The starting design was a 113-residue nanobody that the modelling could not seat reliably on its target, the sporulation protein YqfC from a Syntrophomonadaceae bacterium.

Target sequence: MPRNPGDKIEKLMGDMLDLPKDLVLELPRLIIIGNKELYLQNHKGIIDYSHELIRINLVRGYLEVQGESLQIRTIIPDEITIAGKISGVKFIE

Starting nanobody: DVQLVESGGGLVQPGGSLRLSCAASESISSDDIMAWYRQGPGEQRELVAVIQPDDKPIYADSVKGRFTISRDNAKNMVYLLMSNLRPEDTAVYYCNRETKEPWGQGTQVTVSS

The two are predicted to dock like this:
Amino acid sequence: MPRNPGDKIEKLMGDMLDLPKDLVLELPRLIIIGNKELYLQNHKGIIDYSHELIRINLVRGYLEVQGESLQIRTIIPDEITIAGKISGVKFIE
Amino acid sequence: DVQLVESGGGLVQPGGSLRLSCAASESISSDDIMAWYRQGPGEQRELVAVIQPDDKPIYADSVKGRFTISRDNAKNMVYLLMSNLRPEDTAVYYCNRETKEPWGQGTQVTVSS
């Protein structure tokens, strides 16, 4: 089932009340600002990087980001920021 | 804070090669994410190459097949081997760990006849 940013934010707030914190901290967390910026936390490294397609490993499967003029702005052990014109985001298992 | 000092830039003709070096003030671990970025005139800084904890390199499309990132943890060095250089590769090149501020001064690469 696909997730969108509004549902994810609401789920994270609910999860802080109902679920163990260590489970929440291990899940990938995805925040998308418009169709221009994407922040991914708890990634497992970069698989593919191009201006049209970025694939990032997750604890299960990978995240696929499609678009135009995509660039990775930041990469640290637990967070990747992608900027560009985003046309699609898919979780693939 | 890790201090990173970039070197090895210069003026080179199209089709030429350069090896950039990045000296770290602290030990570089296999767990570190090290990267090279570049910033051309009037452009935003862009990621060029990254070396991940499993030593898997990832490259921007514009440099795939021409650039090679590597590291030597015993020497606290990160390298960017650039070959078949093009005028559009002209930029200040920065080495960085975990996209941390402050950035170093960088090393200028100019590709021109």
């Amino acid at each position: 089932m696909p997730r969108n940013p509004g549902d994810k934010i609401e789920k994270l707030m609910g999860d802080m009340l109902d679920l163990p914190k260590d489970l929440v901290l291990e899940l990938p967390r995805l925040i998308i600002i418009g169709n221009k910026e994407l922040y991914l936390q708890n990634h497992k490294g970069i698989i593919d990087y191009s201006h049209e397609l970025i694939r990032i490993n997750l604890v299960r499967g990978y995240l696929e980001v499609q678009g135009e003029s995509l660039q990775i702005r930041t990469i640290i052990p637990d967070e990747i920021t992608i900027a560009g014109k985003i046309s699609g985001v898919k979780f693939i298992e | 804070d890790v201090q990173l000092v970039e070197s090895g830039g210069g003026l080179v003709q199209p089709g030429g090669s350069l090896r950039l070096s990045c000296a770290a003030s602290e030990s570089i671990s296999s767990d570190d994410i090290m990267a090279w970025y570049r910033q051309g005139p009037g452009e935003q800084r862009e990621l060029v190459a990254v070396i991940q904890p499993d030593d898997k390199p990832i490259y921007a499309d514009s440099v795939k097949g021409r650039f090679t990132i590597s590291r030597d943890n015993a020497k606290n060095m990160v390298y960017l081997l650039m070959s078949n250089l093009r005028p559009e590769d002209t930029a200040v090149y920065y080495c960085n760990r975990e996209t941390k501020e402050p950035w170093g001064q960088g090393t200028q690469v100019t590709v021109s006849s």

All structures and effects described here were predicted by computation, and none was checked by experiment. Numbering runs sequentially along each chain and follows no antibody scheme. Each mutant was made from, and compared with, the best design up to that point, called the template.

Glu98Gly removed an acidic side chain from the binder's CDR3. Without a reliable starting pose, Glu98 had no contacts to assign. The change was expected to enhance affinity greatly, and this mutant became the template. The nanobody now had a defined pose, with Gly98 just grazing target Ile75, Ile76 and Pro77. Glutamate had probably been too large and too polar to sit against this hydrophobic stretch.

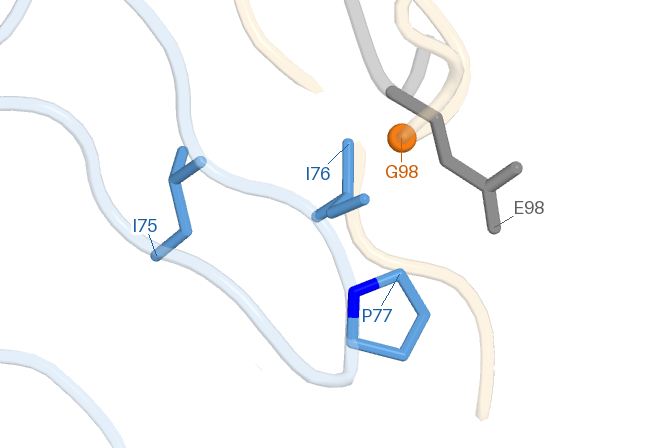
Glu98Gly beside target Ile75, Ile76 and Pro77, with the old side chain in gray, the new residue in orange and the target's residues in blue. Here and below, any dashes link polar atoms that lie close in one sampled model; the text counts only contacts that most of the models share.

Gly98Asp put a shorter acid where glycine skimmed target Ile75, Ile76 and Pro77. It was expected to reduce affinity, so Gly98 stayed. Asp98 lay against target Ile76 and Pro77, and binder Val50 and Thr99 gained contacts. However, binder Tyr37 left target Arg73 and Thr74, and its hydrogen bond to the target Ile75 backbone passed to binder Thr99. That rearrangement was apparently a poor exchange.

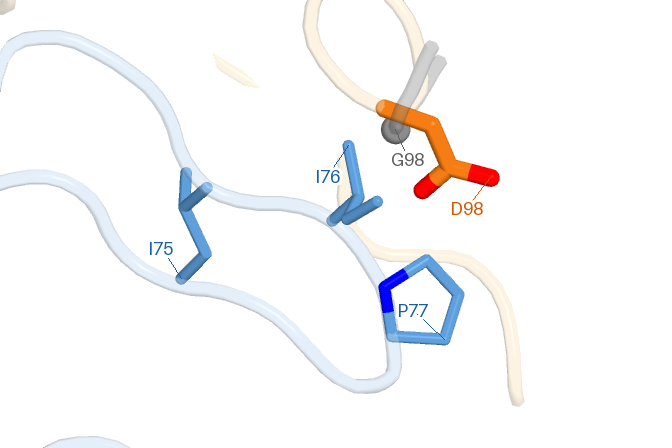
Gly98Asp with target Ile75, Ile76 and Pro77.

Gly98Ala added only a methyl group at the same lightly touching position. A large reduction in affinity was predicted. Ala98 rested on target Ile75, while binder Tyr37 lost target Arg73 and its bond to the Ile75 backbone, and binder Glu46 stopped packing against target Gln71. Even a small, uncharged side chain seemed enough to unsettle the framework contacts.

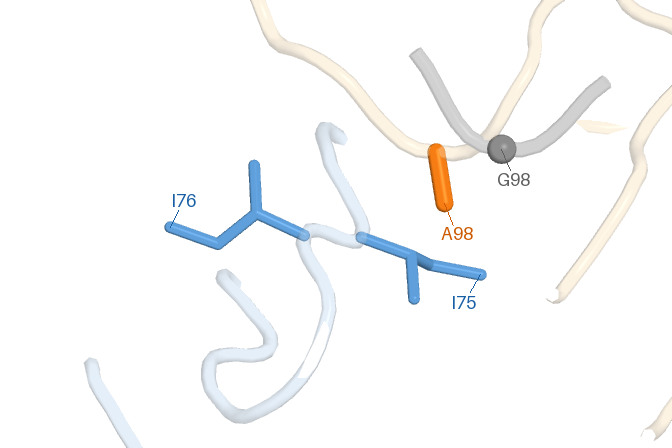
Gly98Ala with target Ile75 and Ile76.

In CDR1, Ile33Val shortened a side chain that lay across target Ile75, Ile76 and Pro77. Affinity was expected to fall, and Ile33 was kept. Val33 reached only Ile75, while binder Tyr37 came off target Arg73 and binder Glu46 off target Gln71. Isoleucine's extra carbon probably helped it span the hydrophobic patch.

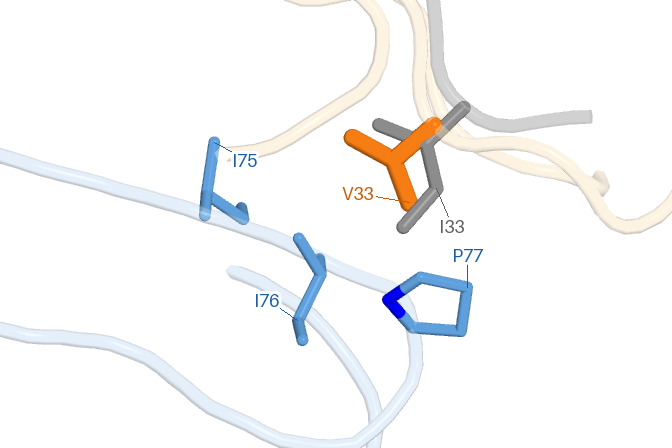
Ile33Val beside target Ile75, Ile76 and Pro77.

Ile58Leu moved the branch point of a CDR2 side chain that contacted target Ile46 and Tyr49. The prediction was for reduced affinity. Leu58 kept target Ile46 but traded Tyr49 for Ile47. Binder Leu47 lost its backbone hydrogen bond to target Tyr49, and binder Tyr37 and Glu46 lost some packing, suggesting that leucine's shape nudged the whole nanobody.

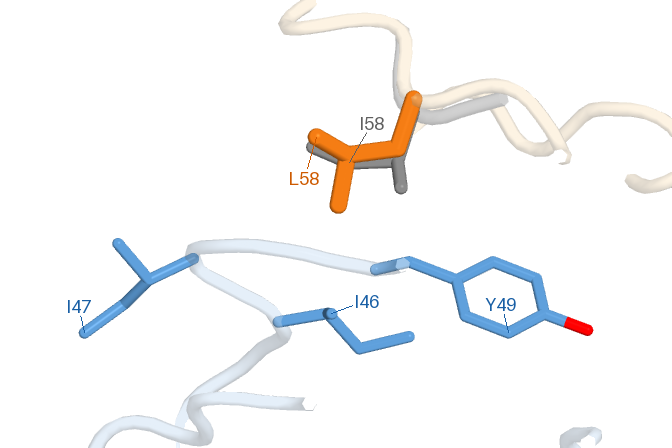
Ile58Leu among target Ile46, Ile47 and Tyr49.

Gly98Tyr placed an aromatic ring where glycine brushed target Ile75, Ile76 and Pro77. This was expected to reduce affinity. Tyr98 leaned on Ile76 and Pro77 and produced the rearrangement seen with aspartate, with binder Val50 and Thr99 engaging as Tyr37 let go. The shared response to such different residues pointed to a lack of room more than to charge.

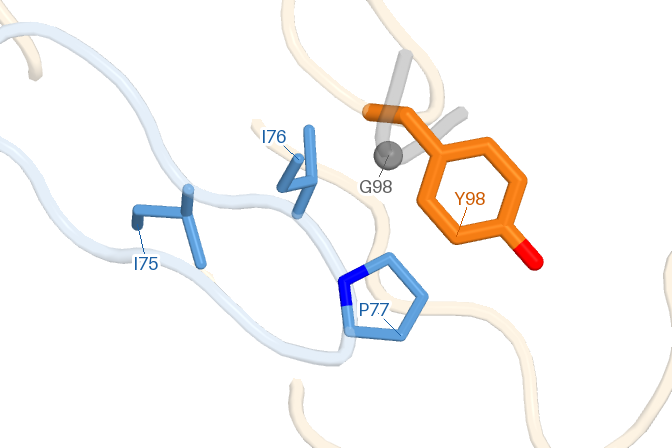
Gly98Tyr with target Ile75, Ile76 and Pro77.

Ile33Ser swapped the binder's hydrophobic cover over target Ile75, Ile76 and Pro77 for a small polar group. Predicted affinity dropped. Ser33 made no lasting contact with the target, and the losses elsewhere included the salt bridge from binder Lys100 to target Glu79. As with valine, the likely problem was too little nonpolar reach.

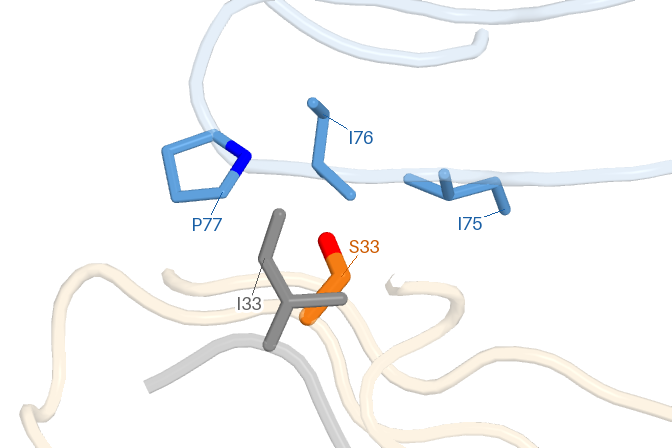
Ile33Ser beside target Ile75, Ile76 and Pro77.

Tyr59Arg replaced a CDR2 ring that only brushed target Tyr49 with a flexible, positively charged side chain. The change was expected to enhance affinity and joined Gly98 in the template. Arg59 touched target Tyr49 just as lightly, while binder Asp61 and Lys64 lost hydrogen bonds to the backbones of target His51 and Tyr49, respectively. These contacts did not explain the gain.

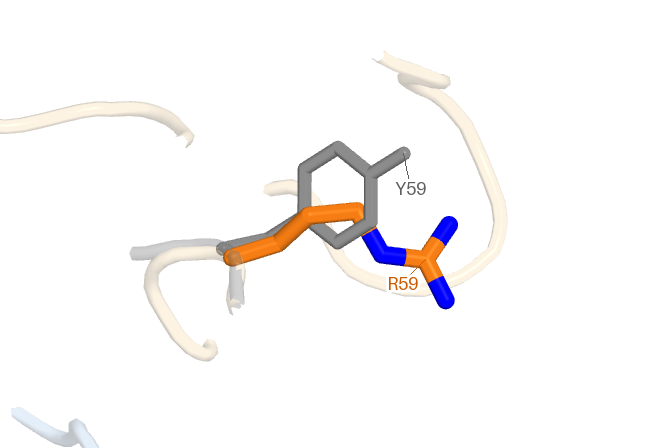
Tyr59Arg, with no target residue near enough to be drawn.

On the new template, Gly98Arg introduced a long cation at glycine's glancing contact with target Ile75, Ile76 and Pro77. Affinity was expected to fall sharply. Arg98 merely grazed Ile76, and binder Lys100 no longer lay against that target residue. Binder Glu46 and Leu47 also lost contacts. Arginine's bulk probably disturbed the fit while offering little in return.

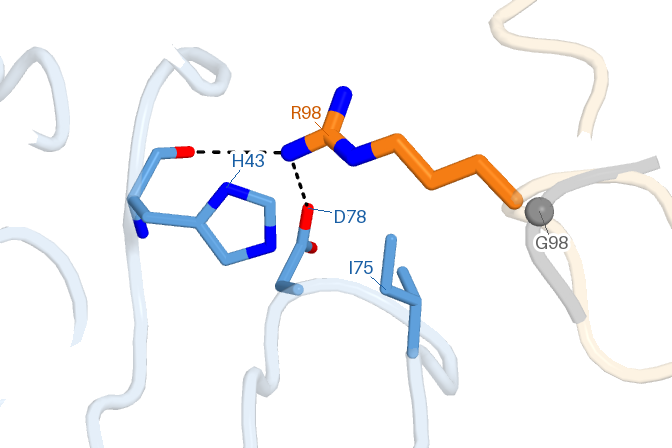
Gly98Arg with target His43, Ile75 and Asp78, the old binder superimposed on the new pose.

Gly98Asp was then repeated with Arg59 present, again replacing a glycine that skimmed target Ile75, Ile76 and Pro77. This time the expected reduction in affinity was large, and no reliable pose emerged. Aspartate was thus disfavored in both backgrounds, plausibly because it crowded a charge against a nonpolar surface.

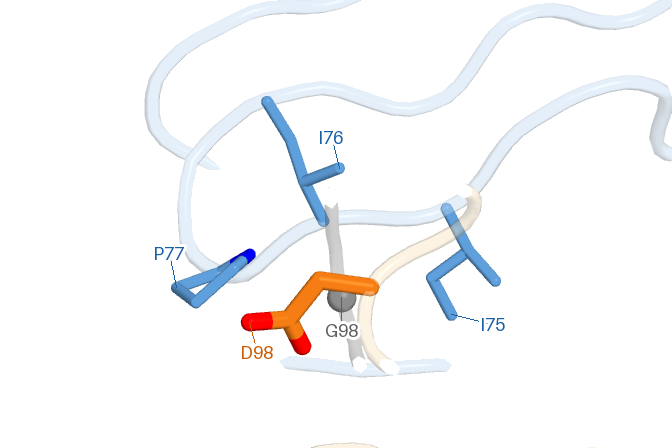
Gly98Asp beside target Ile75, Ile76 and Pro77.

Ile58Val trimmed a carbon from the binder residue resting on target Ile46 and Tyr49. Enhanced affinity was predicted, and Val58 was carried forward with Arg59 and Gly98. Valine kept the contact with target Ile46 and gave up Tyr49. Unlike leucine, it shares isoleucine's branching next to the backbone, so it may have preserved the useful shape while needing less space.

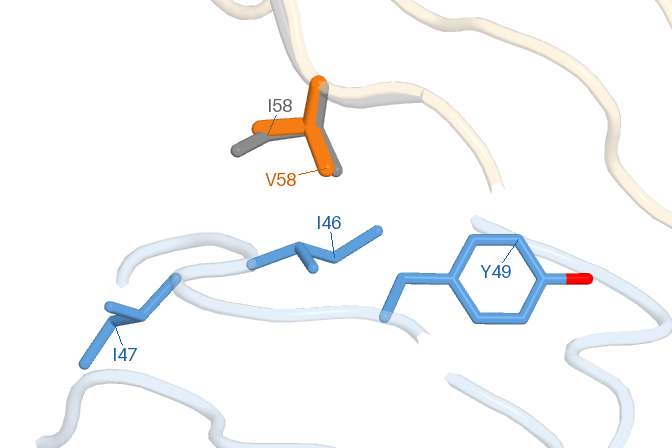
Ile58Val with target Ile46, Ile47 and Tyr49, the old binder overlaid on the new pose.

Gly98Ile set a branched hydrophobic group where glycine lightly met target Ile75, Ile76 and Pro77. It was expected to reduce affinity greatly. The nanobody could no longer be placed with confidence. Matching the patch's nonpolar character apparently could not make up for added bulk, or perhaps for the loss of glycine's backbone freedom.

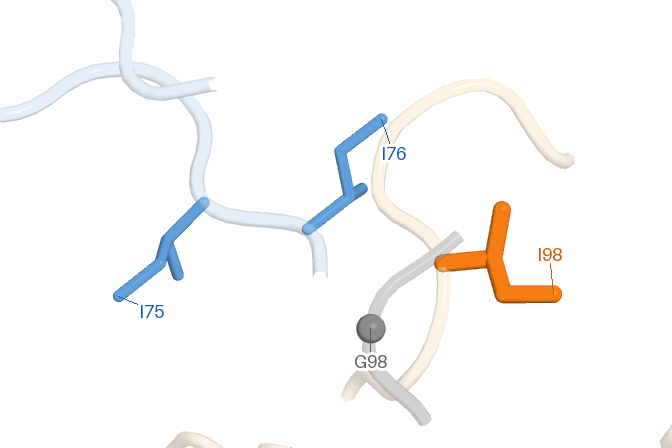
Gly98Ile with target Ile75 and Ile76.

Glu101Asp shortened the CDR3 acid that formed a salt bridge with target Arg3. The modelled result was a steep loss of affinity. Asp101 found no stable partner, binder Lys100 lost its bridge to target Glu79, and binder Ile33 slipped off target Ile76. The charge was unchanged, so glutamate's length was probably what mattered.

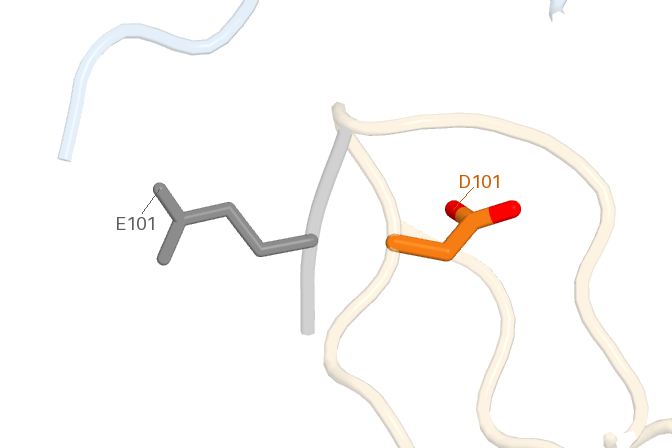
Glu101Asp, with the old binder overlaid on the new pose and no target residue close enough to show.

Lys100Gly removed a CDR3 side chain that paired with target Asp7 and Glu79 and lay along target Ile76. Affinity was expected to be much reduced. Gly100 only grazed target Thr74. Binder Tyr37 shifted its hydrogen bond from the backbone of target Ile75 to that of Arg73, and binder Glu46 and Gly98 formed new ones. These apparently could not replace lysine's charge and aliphatic stem.

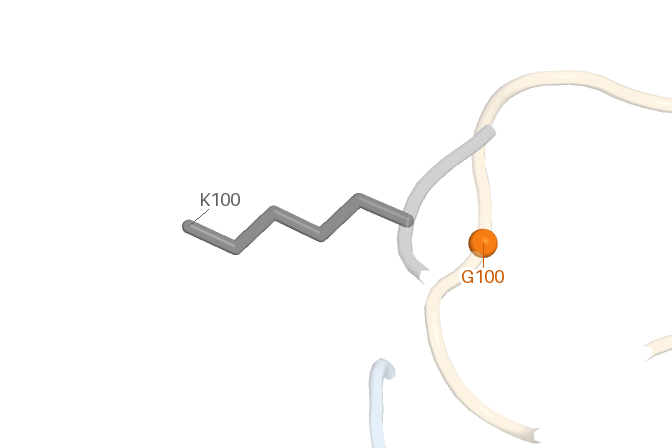
Lys100Gly, with the old binder superimposed on the new pose and no target residue within drawing range.

Val50Met lengthened a CDR2 residue in faint contact with target Ile46 and Ile75. The change was expected to reduce affinity substantially. Met50 settled against target Ile75, with no losses elsewhere, so the contacts offered no clear reason. The space may simply have suited a compact side chain better.

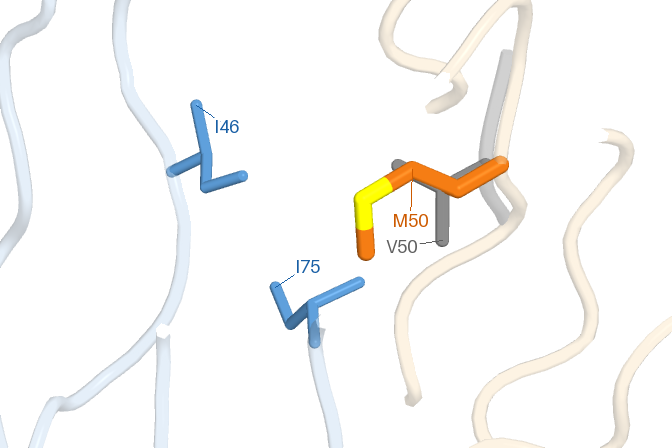
Val50Met with target Ile46 and Ile75.

Arg59Phe put a ring back at the binder position that skimmed target Tyr49. Predicted affinity fell a long way, and Arg59 stayed. Phe59 hardly touched target Tyr49 either, while binder Val58 gained contact with that tyrosine and binder Asp61 lost its backbone hydrogen bond to it. That loss may have contributed, although direct contacts did not show why arginine outperformed both aromatic residues.

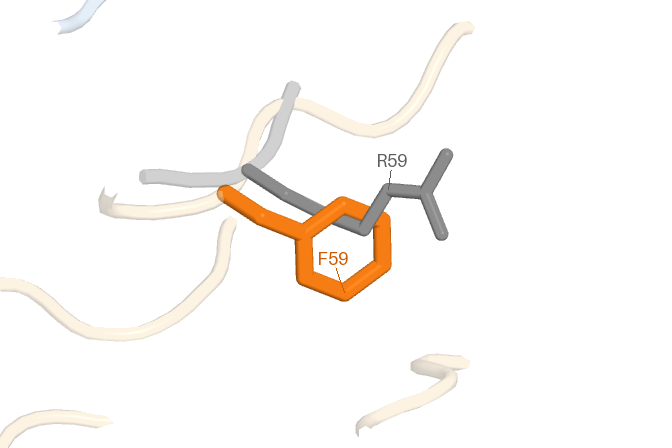
Arg59Phe, with no target residue near enough to appear.

Gln52Phe replaced a CDR2 amide that sat against target Gly45 and Ile46 and hydrogen-bonded to the Ile46 backbone. Affinity was expected to stay about level, and the template was retained. Phe52 kept the packing and reached target Ile75, but the hydrogen bond went, and binder Ile33 lost target Ile75 and Ile76. Gains and losses probably cancelled.

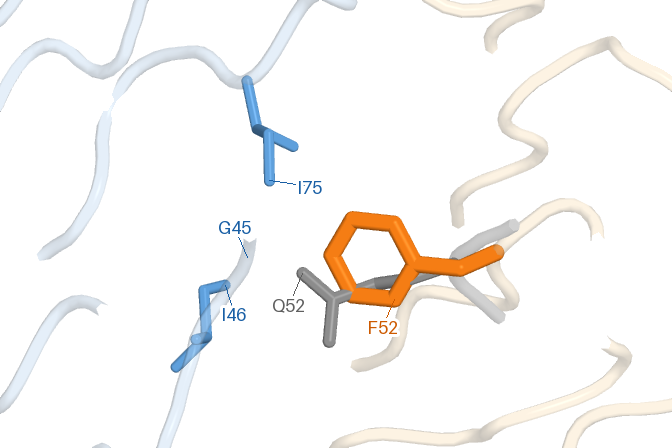
Gln52Phe with target Gly45, Ile46 and Ile75.

The best design overall was Ile58Val+Tyr59Arg+Glu98Gly. It had a confidently modelled interface, and together its changes were expected to enhance affinity greatly over the start.

Final nanobody: DVQLVESGGGLVQPGGSLRLSCAASESISSDDIMAWYRQGPGEQRELVAVIQPDDKPVRADSVKGRFTISRDNAKNMVYLLMSNLRPEDTAVYYCNRGTKEPWGQGTQVTVSS

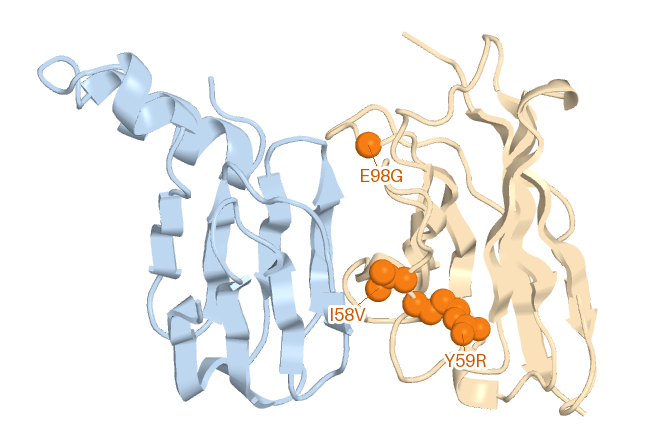
The whole final complex, with the target in pale blue, the binder in pale orange and the side chains that differ from the start as orange spheres.

For this target, the predictions favored a binder that approached the hydrophobic Ile75, Ile76 and Pro77 stretch closely, with isoleucine at binder position 33 to cover it and glycine at 98 to leave room. They also favored long charged side chains in CDR3: Lys100 for target Asp7 and Glu79, and Glu101 for target Arg3. In CDR2, they preferred compact valines at 50 and 58 and arginine at 59, while 52 accepted glutamine or phenylalanine.

The framework carried much of the remaining modelled interface, although its residues were never varied. Binder Tyr37 engaged target Arg73, Thr74 and the Ile75 backbone, and binder Gln44 and Glu46 met target Arg73 and Gln71. Binder Leu47, Ala60 and Asp61 gathered around target Tyr49, with Leu47 also holding target Ile72 and Ile75.

The predictions argued against adding a side chain at binder position 98, shortening 33, 100 or 101, and using methionine at 50, leucine at 58 or an aromatic ring at 59. Extra local packing was generally not favored when it displaced framework contacts elsewhere.